# Mutating a minibinder against a bacterial DUF5655 domain-containing protein

Target sequence: MAQANEVIKDRYEALKAFLLALGDDVQIKELKNYIAFKRIRNFACIEFSPQAGKIYAYIKVNPGSVNIIEGFTRDVRNIGHWGTGDLEITIISDDDIERAKPLLARSYEIN

Starting binder: GLYAMLSPEERAEYRRLKREAERESGVVLDEDDPLVEKFLYFAVQMSEDDPEALREILARAVAYARARQ

In silico complex, binder last:
Amino acid sequence: MAQANEVIKDRYEALKAFLLALGDDVQIKELKNYIAFKRIRNFACIEFSPQAGKIYAYIKVNPGSVNIIEGFTRDVRNIGHWGTGDLEITIISDDDIERAKPLLARSYEIN
Amino acid sequence: GLYAMLSPEERAEYRRLKREAERESGVVLDEDDPLVEKFLYFAVQMSEDDPEALREILARAVAYARARQ
């Protein structure tokens, strides 16, 4: 568990660096159960599942506008979750961060 | 269930949010529906810290319930 938490922490730091680099207007609000990245509005909400080895990113991208990939992206409009967002991105590796970057940037641009 | 995991103060807020959403929308939020309970559980947890998220989750609960009536 401690080793898994360190991997998740390092992975989050990489994700955070990318999100902050999207623009000078990016603000972070650390909440009880998630971390909100926002401009005027939330554009990404980050939830940790260290036991499962996962980071979830919830973003404001219309699920109908993306190719849903099982295990990576999920329509969460009818699923209760922390934060805001219509699309869930599951990050279980650093490769998943790379795959997520276009979607994260898109959410940033339209919010 | 998720309701049972809430503190007394959180249960009171749960009931308040449910009543307010029902009053404003005219839609019954059926607590026996697990998804309704889940929406309200998250609403309570976000109510003071993220008003944007609160509004979004309550709107989803109402839309979900309305579609089922």
């Amino acid at each position: 568990m401690a080793q898994a938490n360190e991997v998740i922490k390092d992975r989050y730091e990489a994700l955070k660096a990318f999100l902050l680099a999207l623009g000078d207007d990016v603000q972070i609000k650390e909440l009880k159960n998630y971390i909100a990245f926002k401009r005027i509005r939330n554009f990404a909400c980050i939830e940790f599942s260290p036991q499962a080895g996962k980071i979830y990113a919830y973003i404001k991208v219309n699920p109908g506008s993306v190719n849903i990939i099982e295990g990576f992206t999920r329509d969460v409009r009818n699923i209760g979750h922390w934060g805001t967002g219509d699309l869930e991105i599951t990050i279980i590796s650093d490769d998943d961060i790379e795959r997520a970057k276009p979607l994260l940037a898109r959410s940033y641009e339209i919010n | 269930g998720l309701y049972a995991m809430l503190s007394p103060e959180e249960r009171a807020e749960y009931r308040r949010l449910k009543r307010e959403a029902e009053r404003e929308s005219g839609v019954v939020l059926d607590e026996d529906d697990p998804l309704v309970e889940k929406f309200l559980y998250f609403a309570v947890q976000m109510s003071e810290d993220d008003p944007e998220a609160l509004r979004e989750i309550l709107a989803r609960a109402v839309a979900y319930a309305r579609a089922r009536q």

The structures and binding effects described here, however plausible, were computed rather than measured.

## Step 1: F to Y at position 42, A to M at position 53

Binder F42, in helix 2, lay against target G80, H81 and W82, while A53, in helix 3, touched target G83. The variant ranked far below the start and could not be placed reliably. Either enlargement may have crowded the target loop.

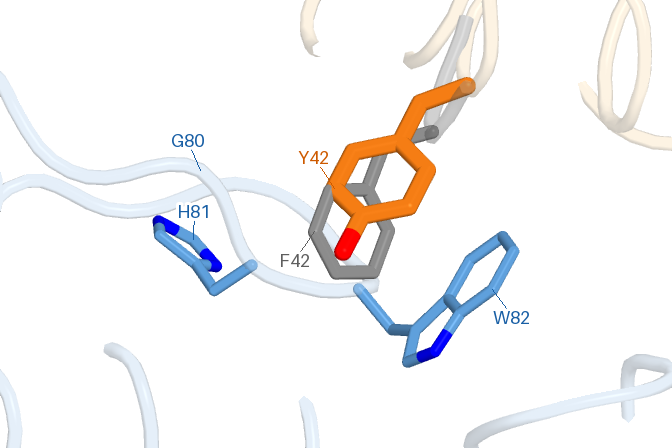
F to Y at position 42 (old side chain gray, new orange) beside target G80, H81 and W82 (blue). Throughout, dashed lines are the polar contacts of just the one model drawn; some don't hold up in repeat predictions, and the text doesn't count them.

## Step 2: Y to Q at position 41, E to I at position 52, E to A at position 56

Binder Y41 touched target W82. In helix 3, E52 formed a salt bridge with target K60, and E56 hydrogen-bonded to the target's G85 backbone. Computed binding fell sharply. No dependable pose emerged, perhaps because isoleucine and alanine cannot replace those polar bonds.

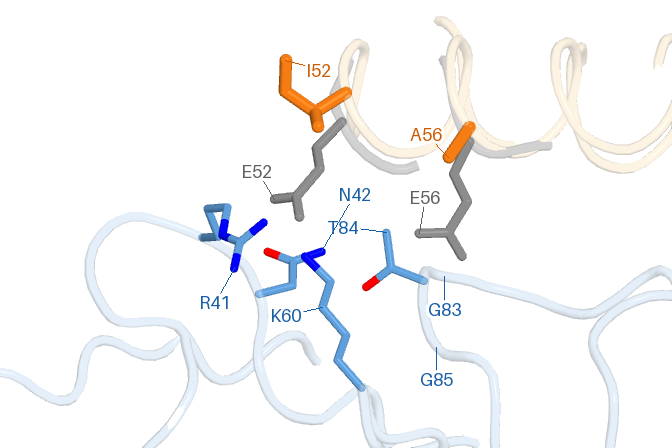
E to I at position 52 and E to A at position 56, superimposed on the earlier pose near target K60 and G85.

## Step 3: R to E at position 15, D to E at position 49

Binder R15, in helix 1, had no lasting contact; loop residue D49 touched target L31 and bonded through its backbone to target K29. This pair ranked far higher and became the incumbent, the best design so far. E49 kept both contacts and added a hydrogen bond to the target's K32 backbone. Its longer reach probably helped, although E15 may have contributed.

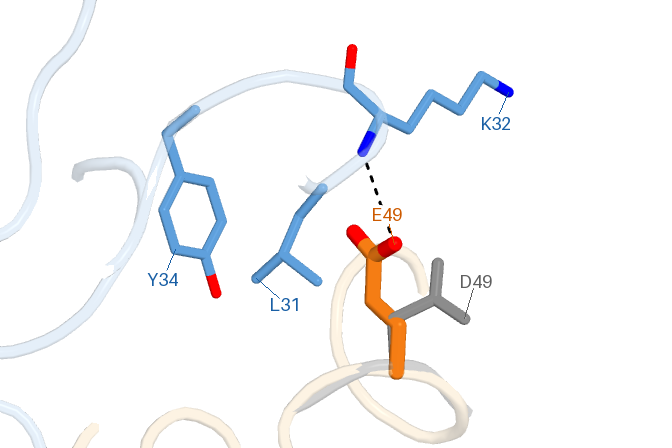
D to E at position 49, near target L31, K32 and Y34.

## Step 4: D to L at position 50, A to L at position 53, R to K at position 60

The binder's loop residue D50 hydrogen-bonded to target Y34 and N42, and A53 met target G83. Helix 3's R60 bonded to target V76, H81, G85 and D86. Computed binding went far down, leaving the pose uncertain. Lost hydrogen bonds or crowding at position 53 could explain it.

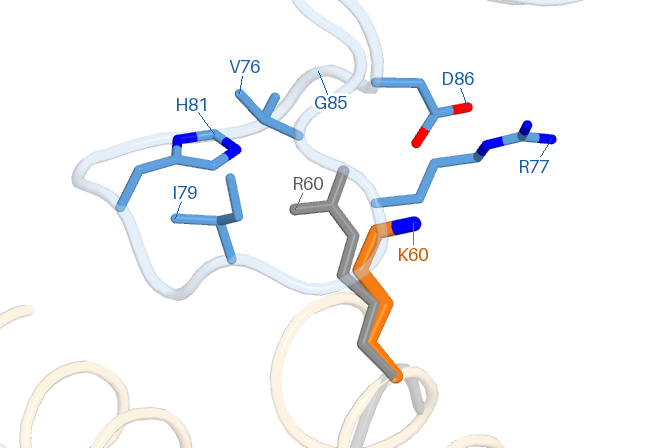
R to K at position 60, superimposed on the earlier pose near target H81, G85 and D86.

## Step 5: F to N at position 42, M to L at position 46

Binder F42 and M46 shared target W82, with M46 also reaching target Y34 and G83. The variant ranked far lower and lacked a reliable placement. Removing the aromatic ring and introducing a branched neighbor plausibly disrupted helix 2's packing.

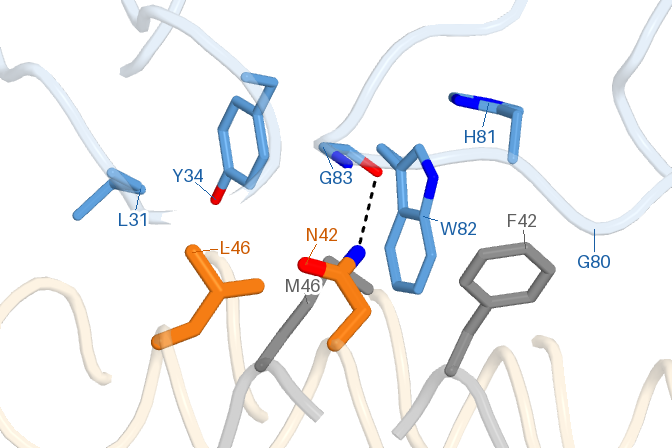
F to N at position 42 and M to L at position 46, near target Y34 and W82.

## Step 6: M to I at position 5, R to Q at position 11, Q to M at position 45

Of these binder residues, only helix 2's Q45 steadily touched the target, at W82. Computed binding went up, and all three mutations joined the incumbent. M45 kept that contact. A nonpolar side chain may suit the indole ring better, though its effect was not isolated.

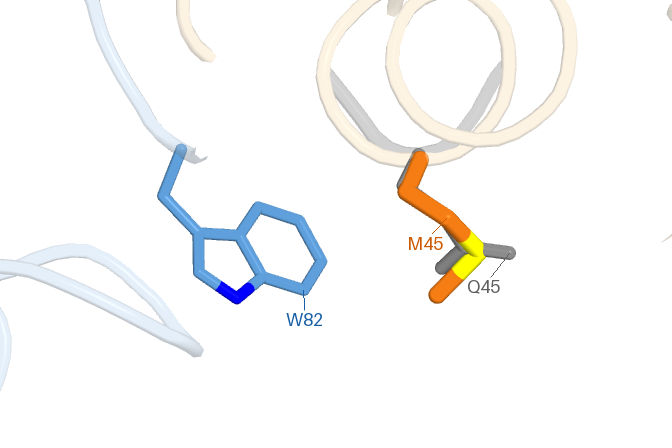
Q to M at position 45, beside target W82.

## Step 7: F to L at position 39, E to S at position 48, Y to Q at position 64

Binder F39 rested on target N78 and G80, Y64 grazed that same asparagine, and E48 had no steady partner. The result ranked far lower. Its pose was unresolved, possibly because aromatic surface near target N78 was lost.

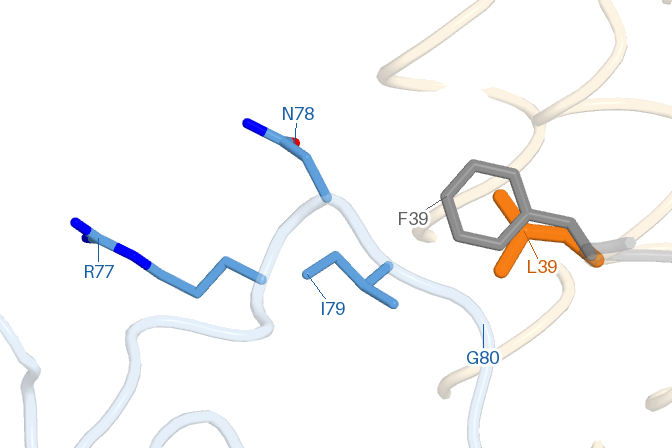
F to L at position 39, near target N78, I79 and G80.

## Step 8: E to D at position 49, A to N at position 53

Binder E49 bonded to the target's K32 backbone, and A53 sat against target G83. Computed binding dropped steeply, with no trustworthy pose. Aspartate may have been too short and asparagine too bulky.

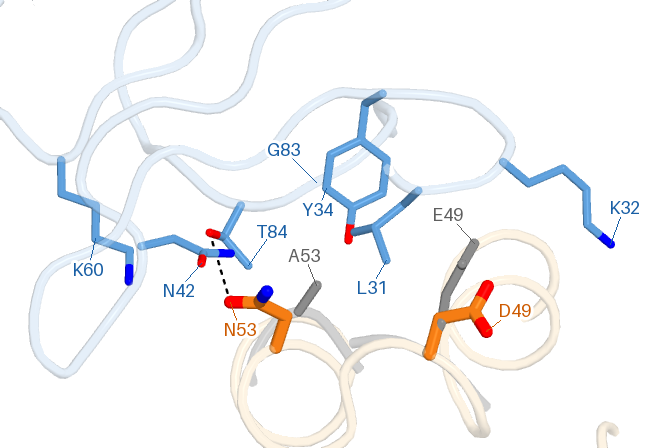
E to D at position 49 and A to N at position 53, near target K32 and G83.

## Step 9: F to N at position 42, M to D at position 45, M to L at position 46

All three original binder residues contacted target W82. Replacing them ranked far below the incumbent and left the placement unclear. Polar and charged groups probably made poor partners for the tryptophan.

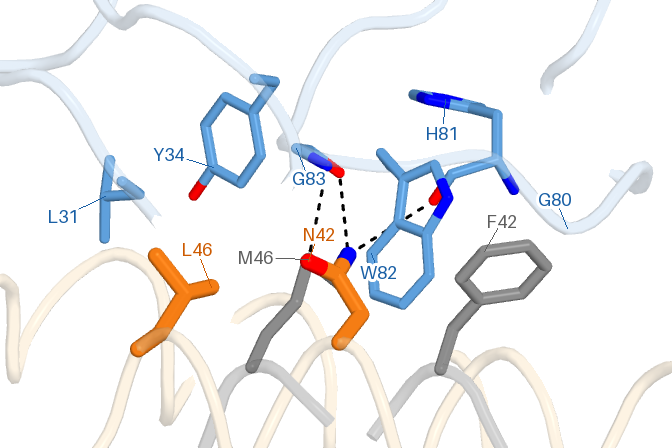
F to N at position 42 and M to L at position 46, around target H81, W82 and G83.

## Step 10: M to N at position 45, E to D at position 49

Binder M45 lay on target W82, while E49 engaged target L31 and K32. Computed binding went down greatly. N45 still touched the tryptophan; D49 contacted target K29 and L31 but lost the K32 hydrogen bond. Shorter reach and less nonpolar packing may both have mattered.

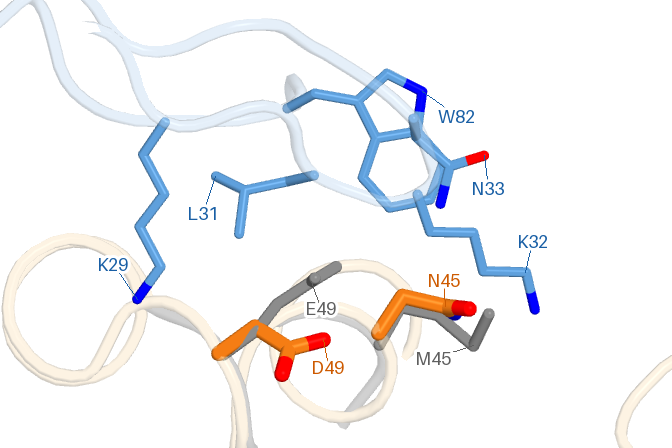
M to N at position 45 and E to D at position 49, near target K32 and W82.

## Step 11: L to D at position 35, K to E at position 38, M to I at position 46

Along helix 2, L35 touched target N78 and I79, K38 target G80, and M46 target Y34, W82 and G83. The variant ranked lower. D35 disengaged and I46 retained only the tryptophan. These losses apparently outweighed E38's new hydrogen bond to the target's G80 backbone and binder F39's added contact with target I79.

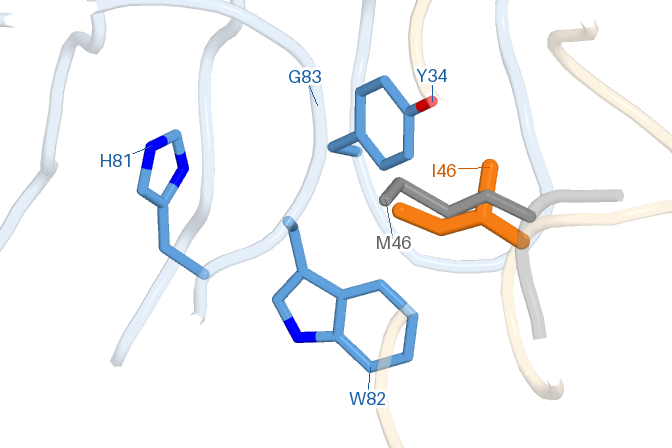
M to I at position 46, near target Y34, W82 and G83.

## Step 12: L to K at position 35, E to D at position 48

Binder L35 leaned on target N78 and I79; loop residue E48 made no lasting contact. The pair ranked higher and was carried forward. K35 only brushed target N78, D48 remained unengaged, and binder F39 gained target I79. These contacts do not clearly explain the improvement.

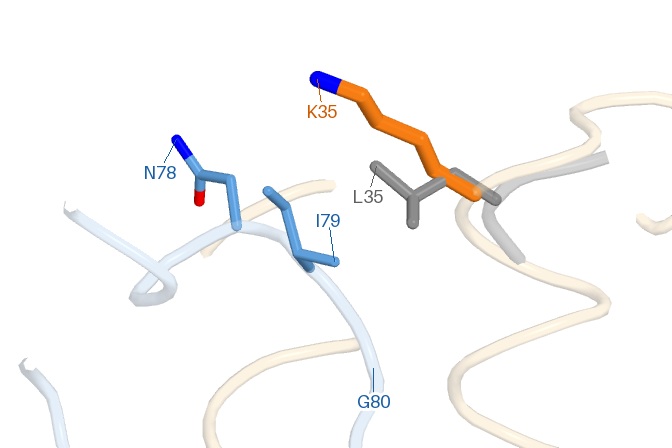
L to K at position 35, near target N78, I79 and G80.

## Step 13: K to L at position 38, F to Y at position 42

Binder K38 and F42 both met target G80, with F42 extending over target H81 and W82. Computed binding went down. L38 scarcely reached the glycine, while Y42 kept the same partners. Looser packing or an awkward hydroxyl could be responsible. Because tyrosine allowed a pose here, methionine at position 53 became the stronger suspect in step 1.

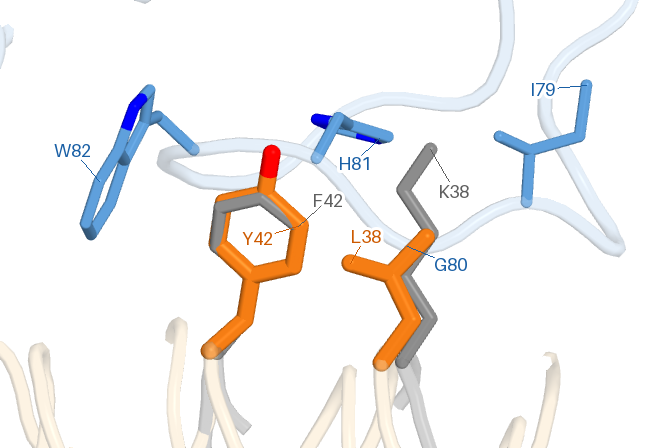
K to L at position 38 and F to Y at position 42, near target G80 and W82.

## Step 14: F to V at position 42, M to Y at position 45, R to K at position 60

Binder F42 spanned target G80 to W82, M45 touched target W82, and R60 bonded to target G85 and D86. This combination ranked lower. V42 lost target G80, although binder Y45, K60 and Y41 gained target K32, R77 and W82, respectively. The additions perhaps could not compensate for the missing phenyl ring.

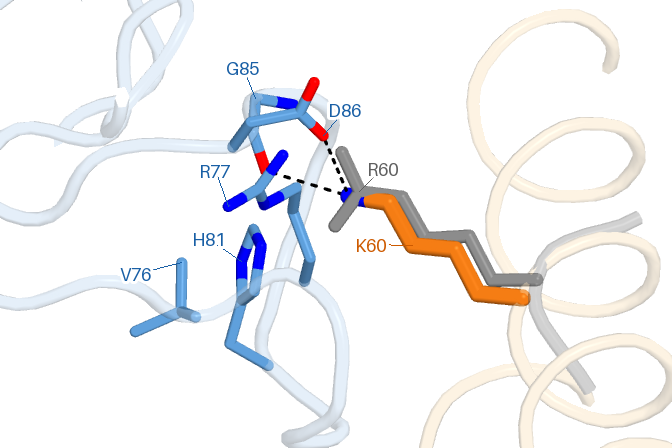
R to K at position 60, near target R77, G85 and D86.

## Step 15: F to W at position 39, E to W at position 49, E to L at position 52

Binder F39 covered target N78 to G80, E49 bonded to target K29 and K32, and E52 paired with target K60. A large fall in computed binding followed, without a credible pose. Added bulk and the removal of acids beside target lysines were likely causes.

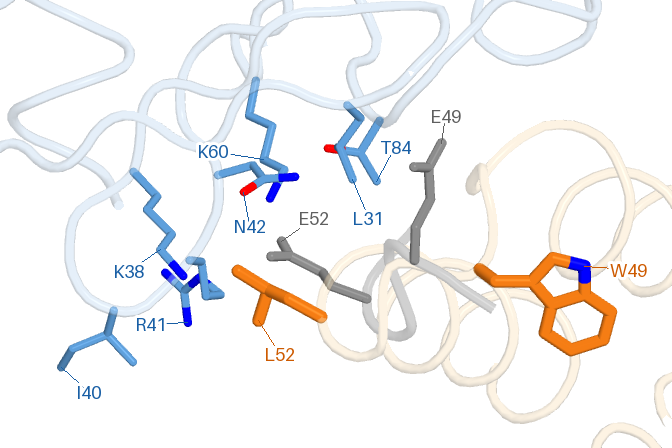
E to W at position 49 and E to L at position 52, near target L31, R41 and K60.

## Step 16: M to F at position 46, A to L at position 53

Binder M46 and A53 converged on target G83. The variant ranked far lower, and its position on the target was uncertain. There was probably too little room for larger side chains.

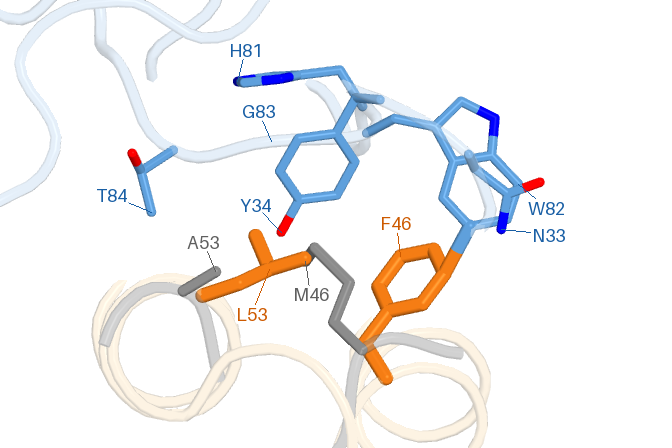
M to F at position 46 and A to L at position 53, near target Y34, W82 and G83.

## Step 17: R to Q at position 19, K to Q at position 35, M to V at position 46

Binder R19 had no steady partner, K35 skimmed target N78, and M46 bridged target Y34, W82 and G83. Computed binding decreased. Q35 gained target I79 and a hydrogen bond to the target's G80 backbone, but V46 lost target G83, suggesting that methionine's length mattered.

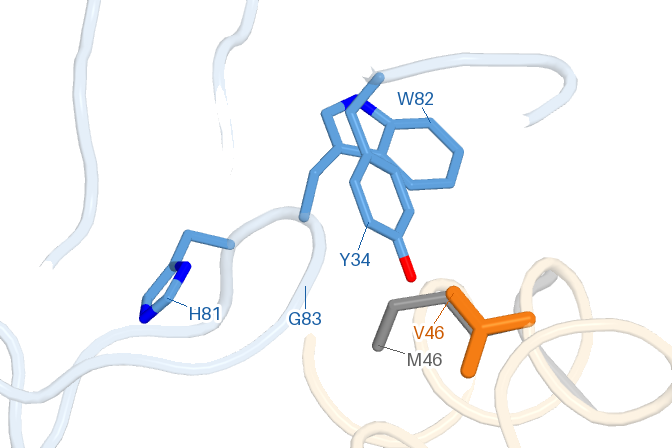
M to V at position 46, near target Y34, W82 and G83.

## The final design and what the predictions favor

The incumbent from step 12 was best overall. It combined the mutations of steps 3, 6 and 12, ranked far above the start, and had a confidently predicted interface.

Final binder: GLYAILSPEEQAEYERLKREAERESGVVLDEDDPKVEKFLYFAVMMSDEDPEALREILARAVAYARARQ

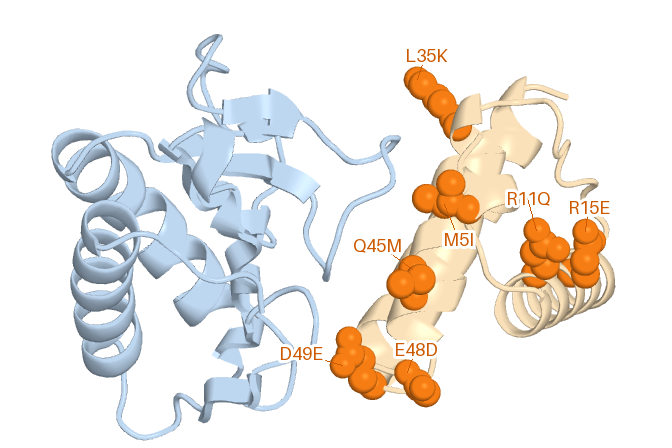
The final complex, with target pale blue, binder pale orange and mutated side chains as orange spheres.

Because mutations always came in groups, individual preferences remain inferences. The predictions favored nonpolar packing along the target's N78 to G83 loop: phenylalanines at binder positions 39 and 42, flexible methionines at 45 and 46, and a small alanine at 53. Around this patch they favored polar partners, with binder E49 reaching the target's K32 backbone, D50 bonding to target Y34 and N42, E52 pairing with target K60, and R60 with target D86.

Designs ranked lower when they enlarged position 53, replaced F42 or M46, put small polar residues at 45, shortened E49, or exchanged interface acids for hydrophobic residues. New contacts elsewhere did not make up for such changes in predicted binding.